# A nanobody against a dinitrogenase iron-molybdenum cofactor biosynthesis domain protein

The target was a bacterial dinitrogenase iron-molybdenum cofactor biosynthesis domain-containing protein.

Target sequence: MKLAIVTEDKTTISEHLGGAPYFMVITIEGNKVVNRETREKMSHKEFAGKETHPPIDEKGRHGIGPTASERHQKIFDVIKDCDVLIAGRMGLGAYTDMKGFGLKVICTDVKDIDEAVSLYMTGKLTHREDRIC

Starting nanobody, numbered sequentially along the chain: QVQLVESGGGLVQPGGSLRLSCAASGFTLSDYVTYWVRQAPGKGPEWLSHMLPNSNEAKYTDSVKGRFTISRDNAKNTLYLQMNSLKPDDTAVYYCVAFNVRLLSGFYWGQGTQVTVSS

Predicted complex (target, then binder):
Amino acid sequence: MKLAIVTEDKTTISEHLGGAPYFMVITIEGNKVVNRETREKMSHKEFAGKETHPPIDEKGRHGIGPTASERHQKIFDVIKDCDVLIAGRMGLGAYTDMKGFGLKVICTDVKDIDEAVSLYMTGKLTHREDRIC
Amino acid sequence: QVQLVESGGGLVQPGGSLRLSCAASGFTLSDYVTYWVRQAPGKGPEWLSHMLPNSNEAKYTDSVKGRFTISRDNAKNTLYLQMNSLKPDDTAVYYCVAFNVRLLSGFYWGQGTQVTVSS
């Protein structure tokens, strides 16, 4: 099974699903970590050529077409082989979309990736509903 | 060769104190999440406390918070557990455990040290 962990620095868990440049992908078989890799993920700048992100005062209204859903789909395409998505925080729209794509989503206040993976593997990493906004 | 060796266990009266040590060799302990875990007869493992890699931050389960203190001496490559106000329920084999995602074999366990709290 595979965990995808949102990260900006490859050592800590990011609160910024959309803005963070990396996933750390951890492959677990039984009680063993059998692989670790870093994947680059779609960032906001990858949409700049389409002008789908209007000026700062046009957020949340509704971009032409489902711009947020397109970003969430592009993010998911990087980790579609994963079972669990771990982030520090997540917006309600992203949370809903990632669950709809079939991921188990965990939002956590744990910052250290090694700690979070050890807690996950011992059944002690809990999802925090108060970290969905 | 990676190795963790616990020591400092023994027989102690209720209310007493013990200090456990865990000497690490073959790797730098401070690069790992490091745990103290105990297993009482007929029970599953209880994960008591851990320290974060490259940090003095420590966390505790409720059953030992305020009585037990985890610490690490990086110069000696050694993890410690100071146990105060010991109770008969603290009787167990105590294990040192290290974890890092860069190690593809998972958790590393020591062989354990027995702590017995009895009148």
């Amino acid at each position: 099974m595979k965990l995808a962990i949102v990260t900006e620095d490859k050592t800590t868990i990011s609160e910024h699903l959309g803005g963070a440049p990396y996933f750390m992908v951890i492959t677990i078989e039984g009680n063993k970590v059998v692989n670790r890799e870093t994947r680059e993920k779609m960032s906001h700048k990858e949409f700049a050529g389409k002008e789908t992100h209007p000026p700062i005062d046009e957020k949340g209204r509704h971009g032409i077409g489902p711009t947020a859903s397109e970003r969430h789909q592009k993010i998911f395409d990087v980790i579609k082989d994963c079972d669990v998505l771990i982030a520090g925080r997540m917006g309600l729209g992203a949370y809903t979309d990632m669950k709809g794509f079939g991921l188990k989503v965990i939002c956590t206040d744990v910052k250290d990736i090694d700690e979070a993976v050890s807690l996950y593997m011992t059944g002690k990493l809990t999802h925090r509903e108060d970290r969905i906004c | 060769q990676v190795q963790l060796v616990e020591s400092g266990g023994g027989l102690v009266q209720p209310g007493g104190s013990l200090r456990l040590s865990c000497a690490a060799s073959g790797f730098t302990l401070s690069d790992y999440v490091t745990y103290w875990v105990r297993q009482a007869p007929g029970k599953g493992p209880e994960w008591l406390s851990h320290m974060l890699p490259n940090s003095n931050e420590a966390k505790y389960t409720d059953s030992v918070k305020g009585r037990f203190t985890i610490s690490r001496d990086n110069a000696k490559n050694t993890l410690y557990l100071q146990m105060n106000s010991l109770k008969p329920d603290d009787t167990a084999v105590y294990y040192c455990v290290a974890f890092n995602v860069r190690l593809l074999s998972g958790f590393y366990w020591g062989q354990g040290t027995q702590v017995t709290v009895s009148s």

Nobody measured binding here; every structure and effect came from computational prediction.

## CDR3 and its partners in CDR2

The first variant combined Pro53Ser in CDR2 with Phe99Tyr in CDR3, and the result was a large predicted loss against the starting design, our initial baseline. The nanobody's Pro53 had rested against Asp112 in a target loop. Its Phe99 had lain across the target's strand residue Val33 and helix residues Asp114, Val117, Ser118 and Met121. The variant could not be placed reliably on the target. Serine loosens a backbone that proline restrains, and tyrosine brings a hydroxyl into a partly hydrophobic patch, so either could have been responsible.

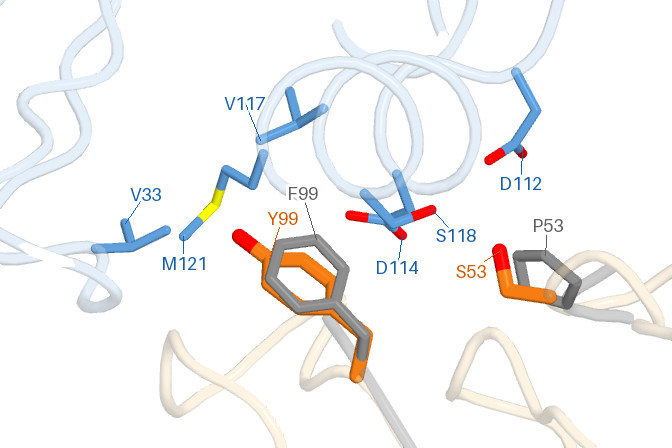
Phe99Tyr and Pro53Ser laid onto the baseline pose near target Val33, Asp112, Asp114 and Met121, with old side chains in gray, new ones in orange and target residues in blue. In every panel, a dashed line is a polar contact in that particular model; only those that persist from model to model count as bonds in the text.

Next came Arg102Gly with Ser105Gly, both in CDR3, and predicted binding was improved. Arg102 had formed a salt bridge with the target's Asp114 while lying against the target's Arg36, close to a like charge. Glycine there only grazed Arg36. Meanwhile, Ser105 had just brushed the target's Lys32 and Val33, whereas Gly105 made a backbone-to-backbone hydrogen bond with that valine. Glycine's conformational freedom may have let the loop meet the strand, although this variant alone could not separate the two substitutions. Both went into the new baseline.

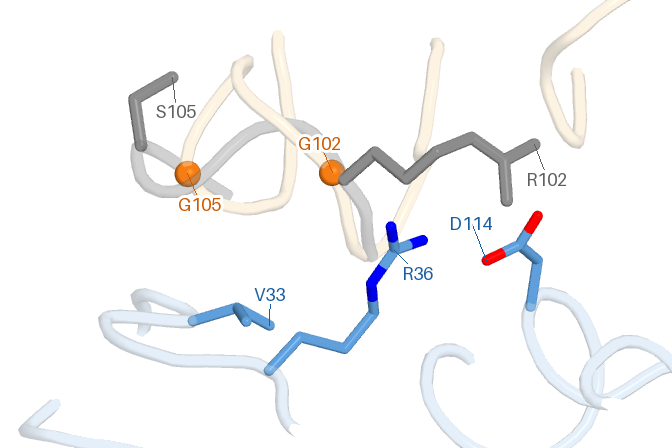
Arg102Gly and Ser105Gly with target Val33, Arg36 and Asp114.

Asn100Gln, also in CDR3, reduced predicted binding. The asparagine had hydrogen-bonded to the target's Asp114, and the glutamine hardly reached it. Both carry an amide, but glutamine is longer by a methylene, and the extra length may have fitted poorly in this part of the loop. We kept the baseline.

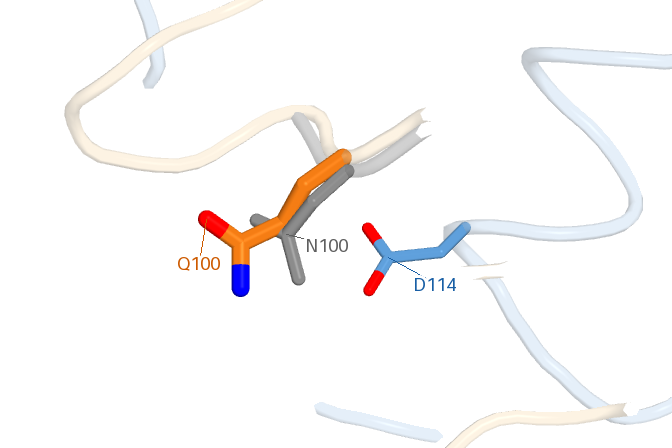
Asn100Gln beside target Asp114.

Phe99His was predicted to be severely damaging. Where phenylalanine had bridged the target's Val33 and the helix from Asp114 to Met121, histidine gave no dependable model of the complex. Histidine is aromatic too, but smaller and much more polar. We can infer that the surface formed by the valines and methionine preferred a nonpolar ring.

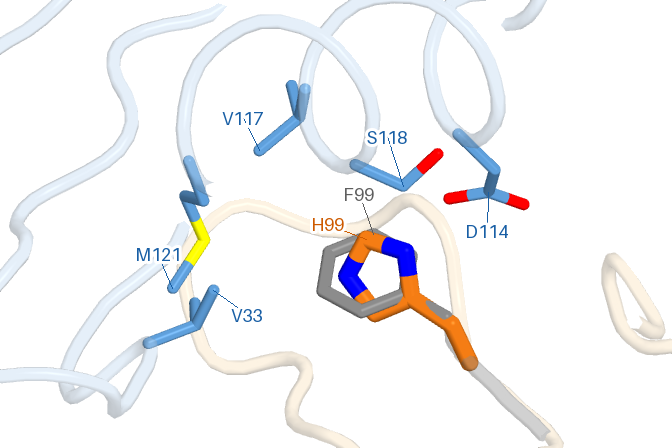
Phe99His laid onto the baseline pose among target Val33, Asp114, Val117, Ser118 and Met121.

With Gly105Asn, we saw a predicted loss. The glycine's backbone hydrogen bond to the target's Val33 disappeared, and asparagine made only glancing contact with Lys32 and Val33. Notice that the original serine had behaved the same way. Even a small side chain here seemed to keep the two backbones from pairing, so Gly105 stayed.

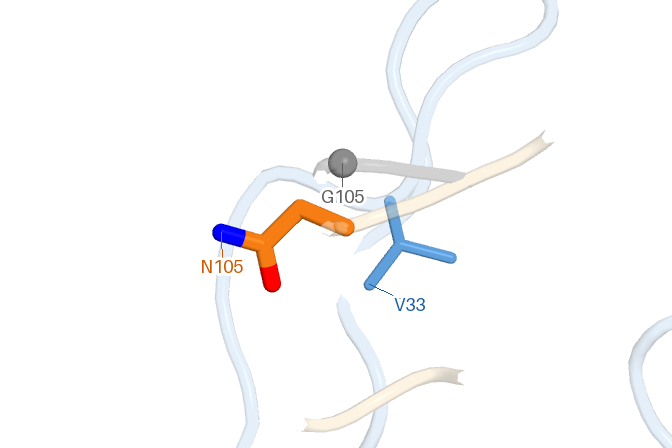
Gly105Asn next to target Val33.

The pair Pro53Ser and Phe99Tyr then returned, this time on the current baseline, and predicted binding was sharply reduced. Once more, a proline against the target's Asp112 and a phenylalanine over its helix and strand gave way to a complex that could not be modelled with confidence. The glycines at 102 and 105 had not rescued the pair. The histidine result made position 99 a reasonable suspect, but tyrosine was never tested alone.

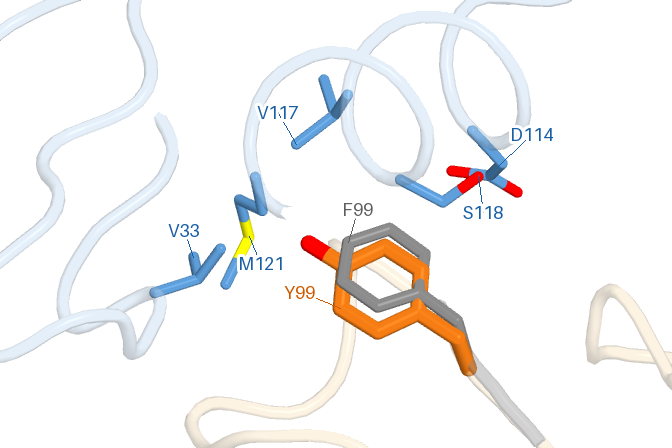
The Phe99Tyr substitution with target Val33, Asp114, Val117, Ser118 and Met121.

Pairing Pro53Asn in CDR2 with Phe107Ser in CDR3 brought a large predicted loss. In the baseline, Pro53 met the target's Asp112, and Phe107 covered Ser118, Met121 and Thr122 on the helix. No trustworthy arrangement emerged for the variant. Serine is too small to replace a phenyl ring against methionine, and asparagine lacks proline's rigidity. Either change, or both, might have unsettled the interface.

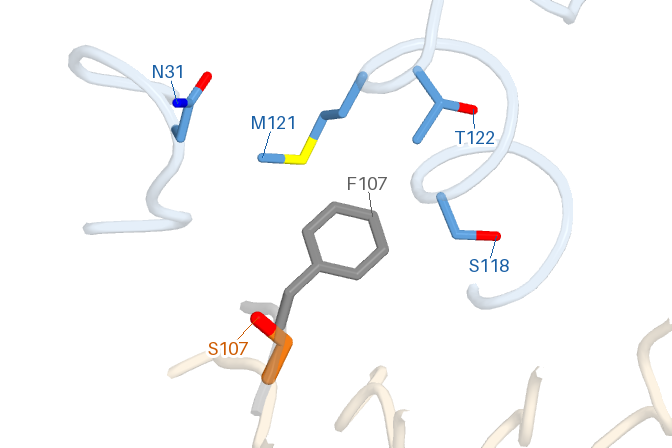
Phe107Ser laid onto the baseline pose near target Asn31, Ser118, Met121 and Thr122.

Leu52Ala in CDR2, together with Phe107Tyr, was predicted to be highly damaging. Leu52 had leaned on the target's Glu115, and Phe107 on the helix around Met121. Again the binding geometry was left uncertain. Alanine takes away most of leucine's packing surface, while tyrosine keeps the ring but adds a hydroxyl that needs room and a partner. We could not apportion the loss, and the baseline stood.

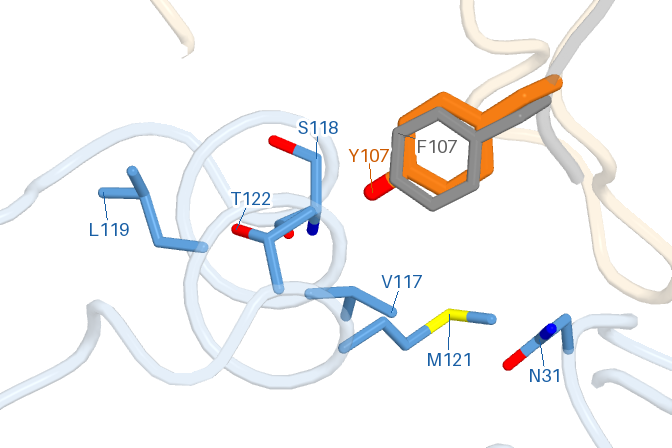
Phe107Tyr laid onto the baseline pose near target Asn31, Ser118, Met121 and Thr122.

## Around the target's Asp114, Ser118 and Arg36

Asn100Ser produced a predicted gain. The contacts did not explain it: asparagine's hydrogen bond to the target's Asp114 gave way to a faint touch from serine, and the nanobody's Val101 stopped packing against that aspartate. Recall that glutamine had also lost the hydrogen bond, with the opposite outcome. Perhaps size mattered more, with a compact side chain suiting the loop best. Ser100 joined the baseline.

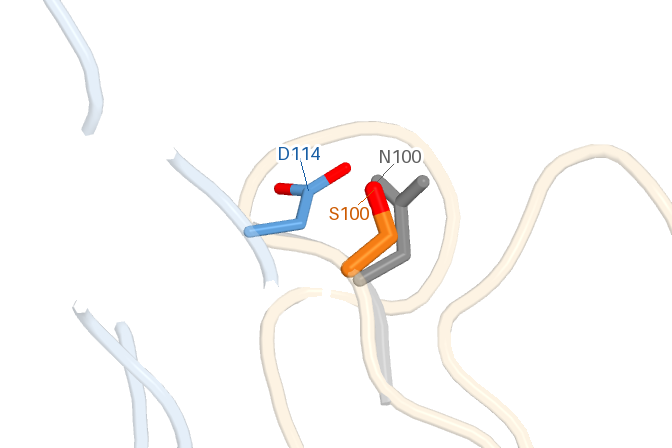
Asn100Ser beside target Asp114.

Over in CDR1, Tyr35Arg greatly reduced predicted binding. The tyrosine had both rested on the target's Ser118 and hydrogen-bonded to it. With arginine, the nanobody had no well-supported position on the target. Arginine can donate hydrogen bonds, but a flexible, charged chain was probably a poor substitute for a flat ring holding a hydroxyl against the helix.

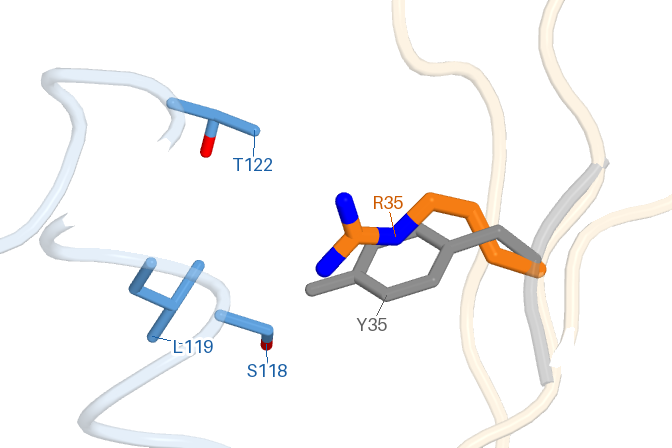
Tyr35Arg laid onto the baseline pose near target Ser118, Leu119 and Thr122.

Gly102Arg restored the starting residue in CDR3 and was predicted to be advantageous. Glycine had scarcely met the target's Arg36, whereas arginine packed against it, though without the original salt bridge to Asp114. Elsewhere in the nanobody, Ser100 gained a hydrogen bond to the target's Asp114, and Phe107 lost its packing with Thr122. Arginines can lie together despite their charges, and that added surface may have helped settle the loop. This also suggested that the earlier double substitution had owed its gain to Gly105, although position 100 had changed in between. Arg102 was carried forward.

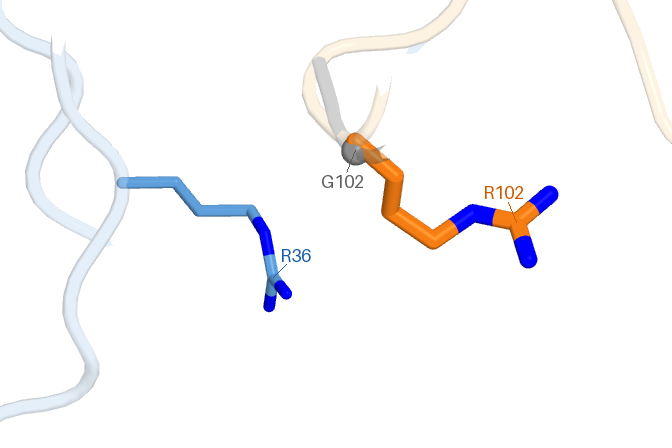
Gly102Arg alongside target Arg36.

## The target's strand and helix faces

Leu103Asp and Gly106Met, both in CDR3, together gave a large predicted loss. The leucine and glycine had each lightly touched the target's Val33. Asp103 held no consistent contact, while Met106 lay against the target's Lys32. The nanobody's Phe107 picked up the target's Asn31 and Thr122, but Phe99 lost its packing with Asp114. So new contacts did not guarantee a better design. Methionine's bulk may have shifted the loop, and a charge in place of leucine may have added to the cost.

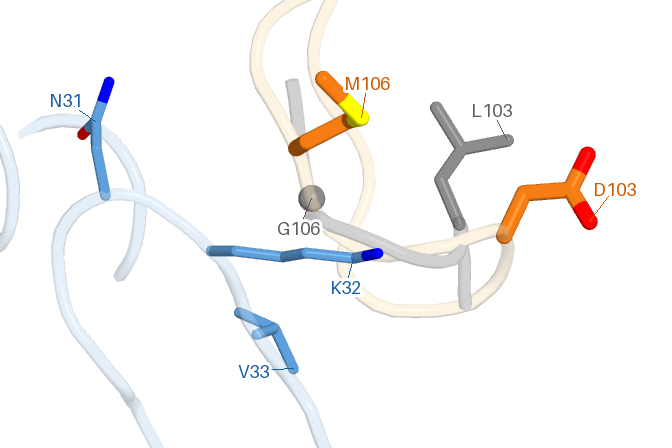
Gly106Met and Leu103Asp near target Asn31, Lys32 and Val33.

Back in CDR1, predicted binding was strongly reduced by Tyr35Pro. Proline kept neither the hydrogen bond nor the packing that tyrosine had made with the target's Ser118, and it found no lasting contact of its own. The nanobody's His50 also stopped packing against the target's Glu115. Proline may have distorted the backbone, but the simplest reading, which covers arginine too, is that this site needed tyrosine's ring and hydroxyl.

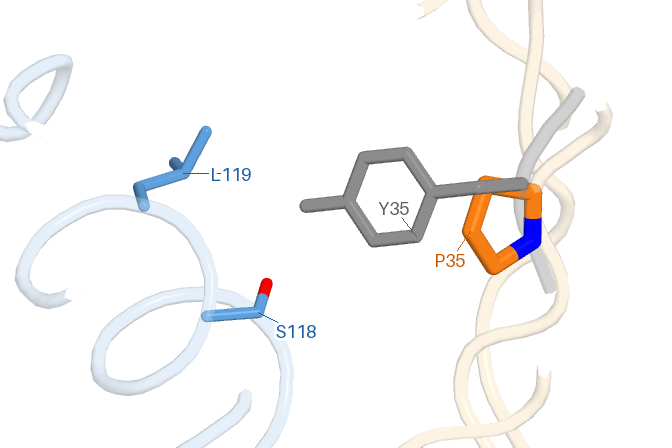
Tyr35Pro opposite target Ser118 and Leu119.

Gly106Arg, on its own, was predicted to be very damaging. Glycine's light contact with the target's Val33 became a marginal one between arginine and the target's Lys32. The nanobody's Val101 regained packing with the target's Asp114, and Phe107 added Asn31 and Thr122, while Phe99 lost Asp114. We had seen those same changes at Phe99 and Phe107 with methionine at 106. That shared pattern pointed to bulk displacing the loop, more than to charge alone.

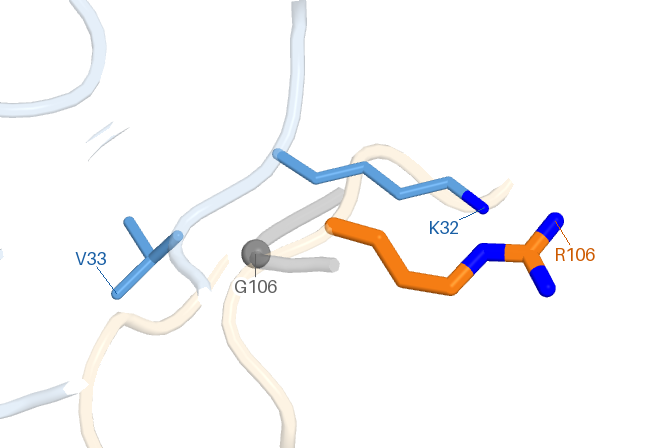
Gly106Arg near target Lys32 and Val33.

Lys59Leu, in CDR2, led to a predicted loss. Lysine had formed a salt bridge with Glu115 on the target's helix, and leucine made only slight contact with it. A shorter, uncharged side chain cannot pair with a carboxylate, which likely accounted for the decline. Lys59 was retained.

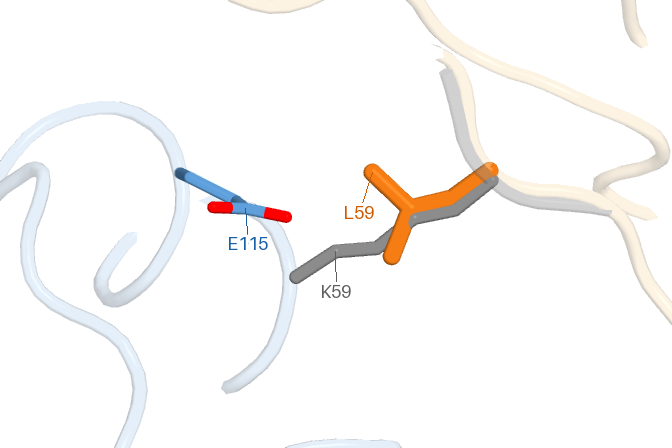
Lys59Leu opposite target Glu115.

## The interface as a whole

The best design was the baseline reached with Gly102Arg. It differed from the start only by Asn100Ser and Ser105Gly, yet its predicted binding was greatly improved, and its interface was modelled with confidence.

Final sequence: QVQLVESGGGLVQPGGSLRLSCAASGFTLSDYVTYWVRQAPGKGPEWLSHMLPNSNEAKYTDSVKGRFTISRDNAKNTLYLQMNSLKPDDTAVYYCVAFSVRLLGGFYWGQGTQVTVSS

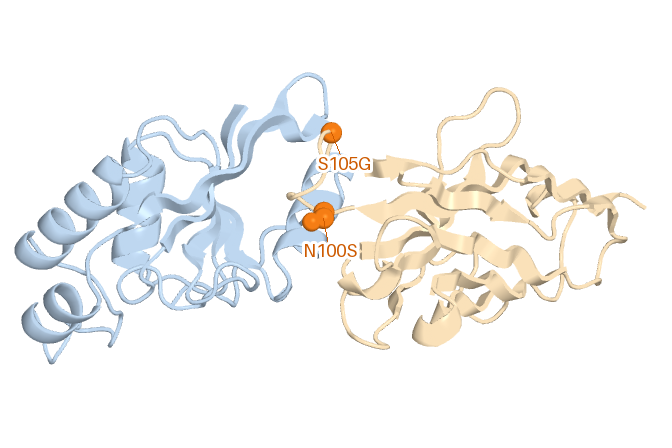
The final complex, with the target in pale blue, the nanobody in pale orange and side chains that differ from the start as orange spheres.

So what did this target want? Along its helix, the predictions favored a nonpolar ring at nanobody position 99, tyrosine at 35 against Ser118, and lysine at 59 to pair with Glu115. Asp114 was best served by a compact serine at 100, alongside a backbone hydrogen bond from Val101. Along the target's strands, they favored arginine at 102 against Arg36 and glycine at 105 and 106, with Gly105 bonding to the backbone of the target's Val33.

The nanobody's Leu52, Pro53, Leu103 and Phe107 looked worth keeping, though each was changed only in a pair. Its Val33, Trp47, His50 and Val101 also contacted the target but were never varied. The predictions argued against polar rings at 99, replacing Tyr35, removing the charge at 59, lengthening the side chain at 100, and adding bulk at 105 or 106.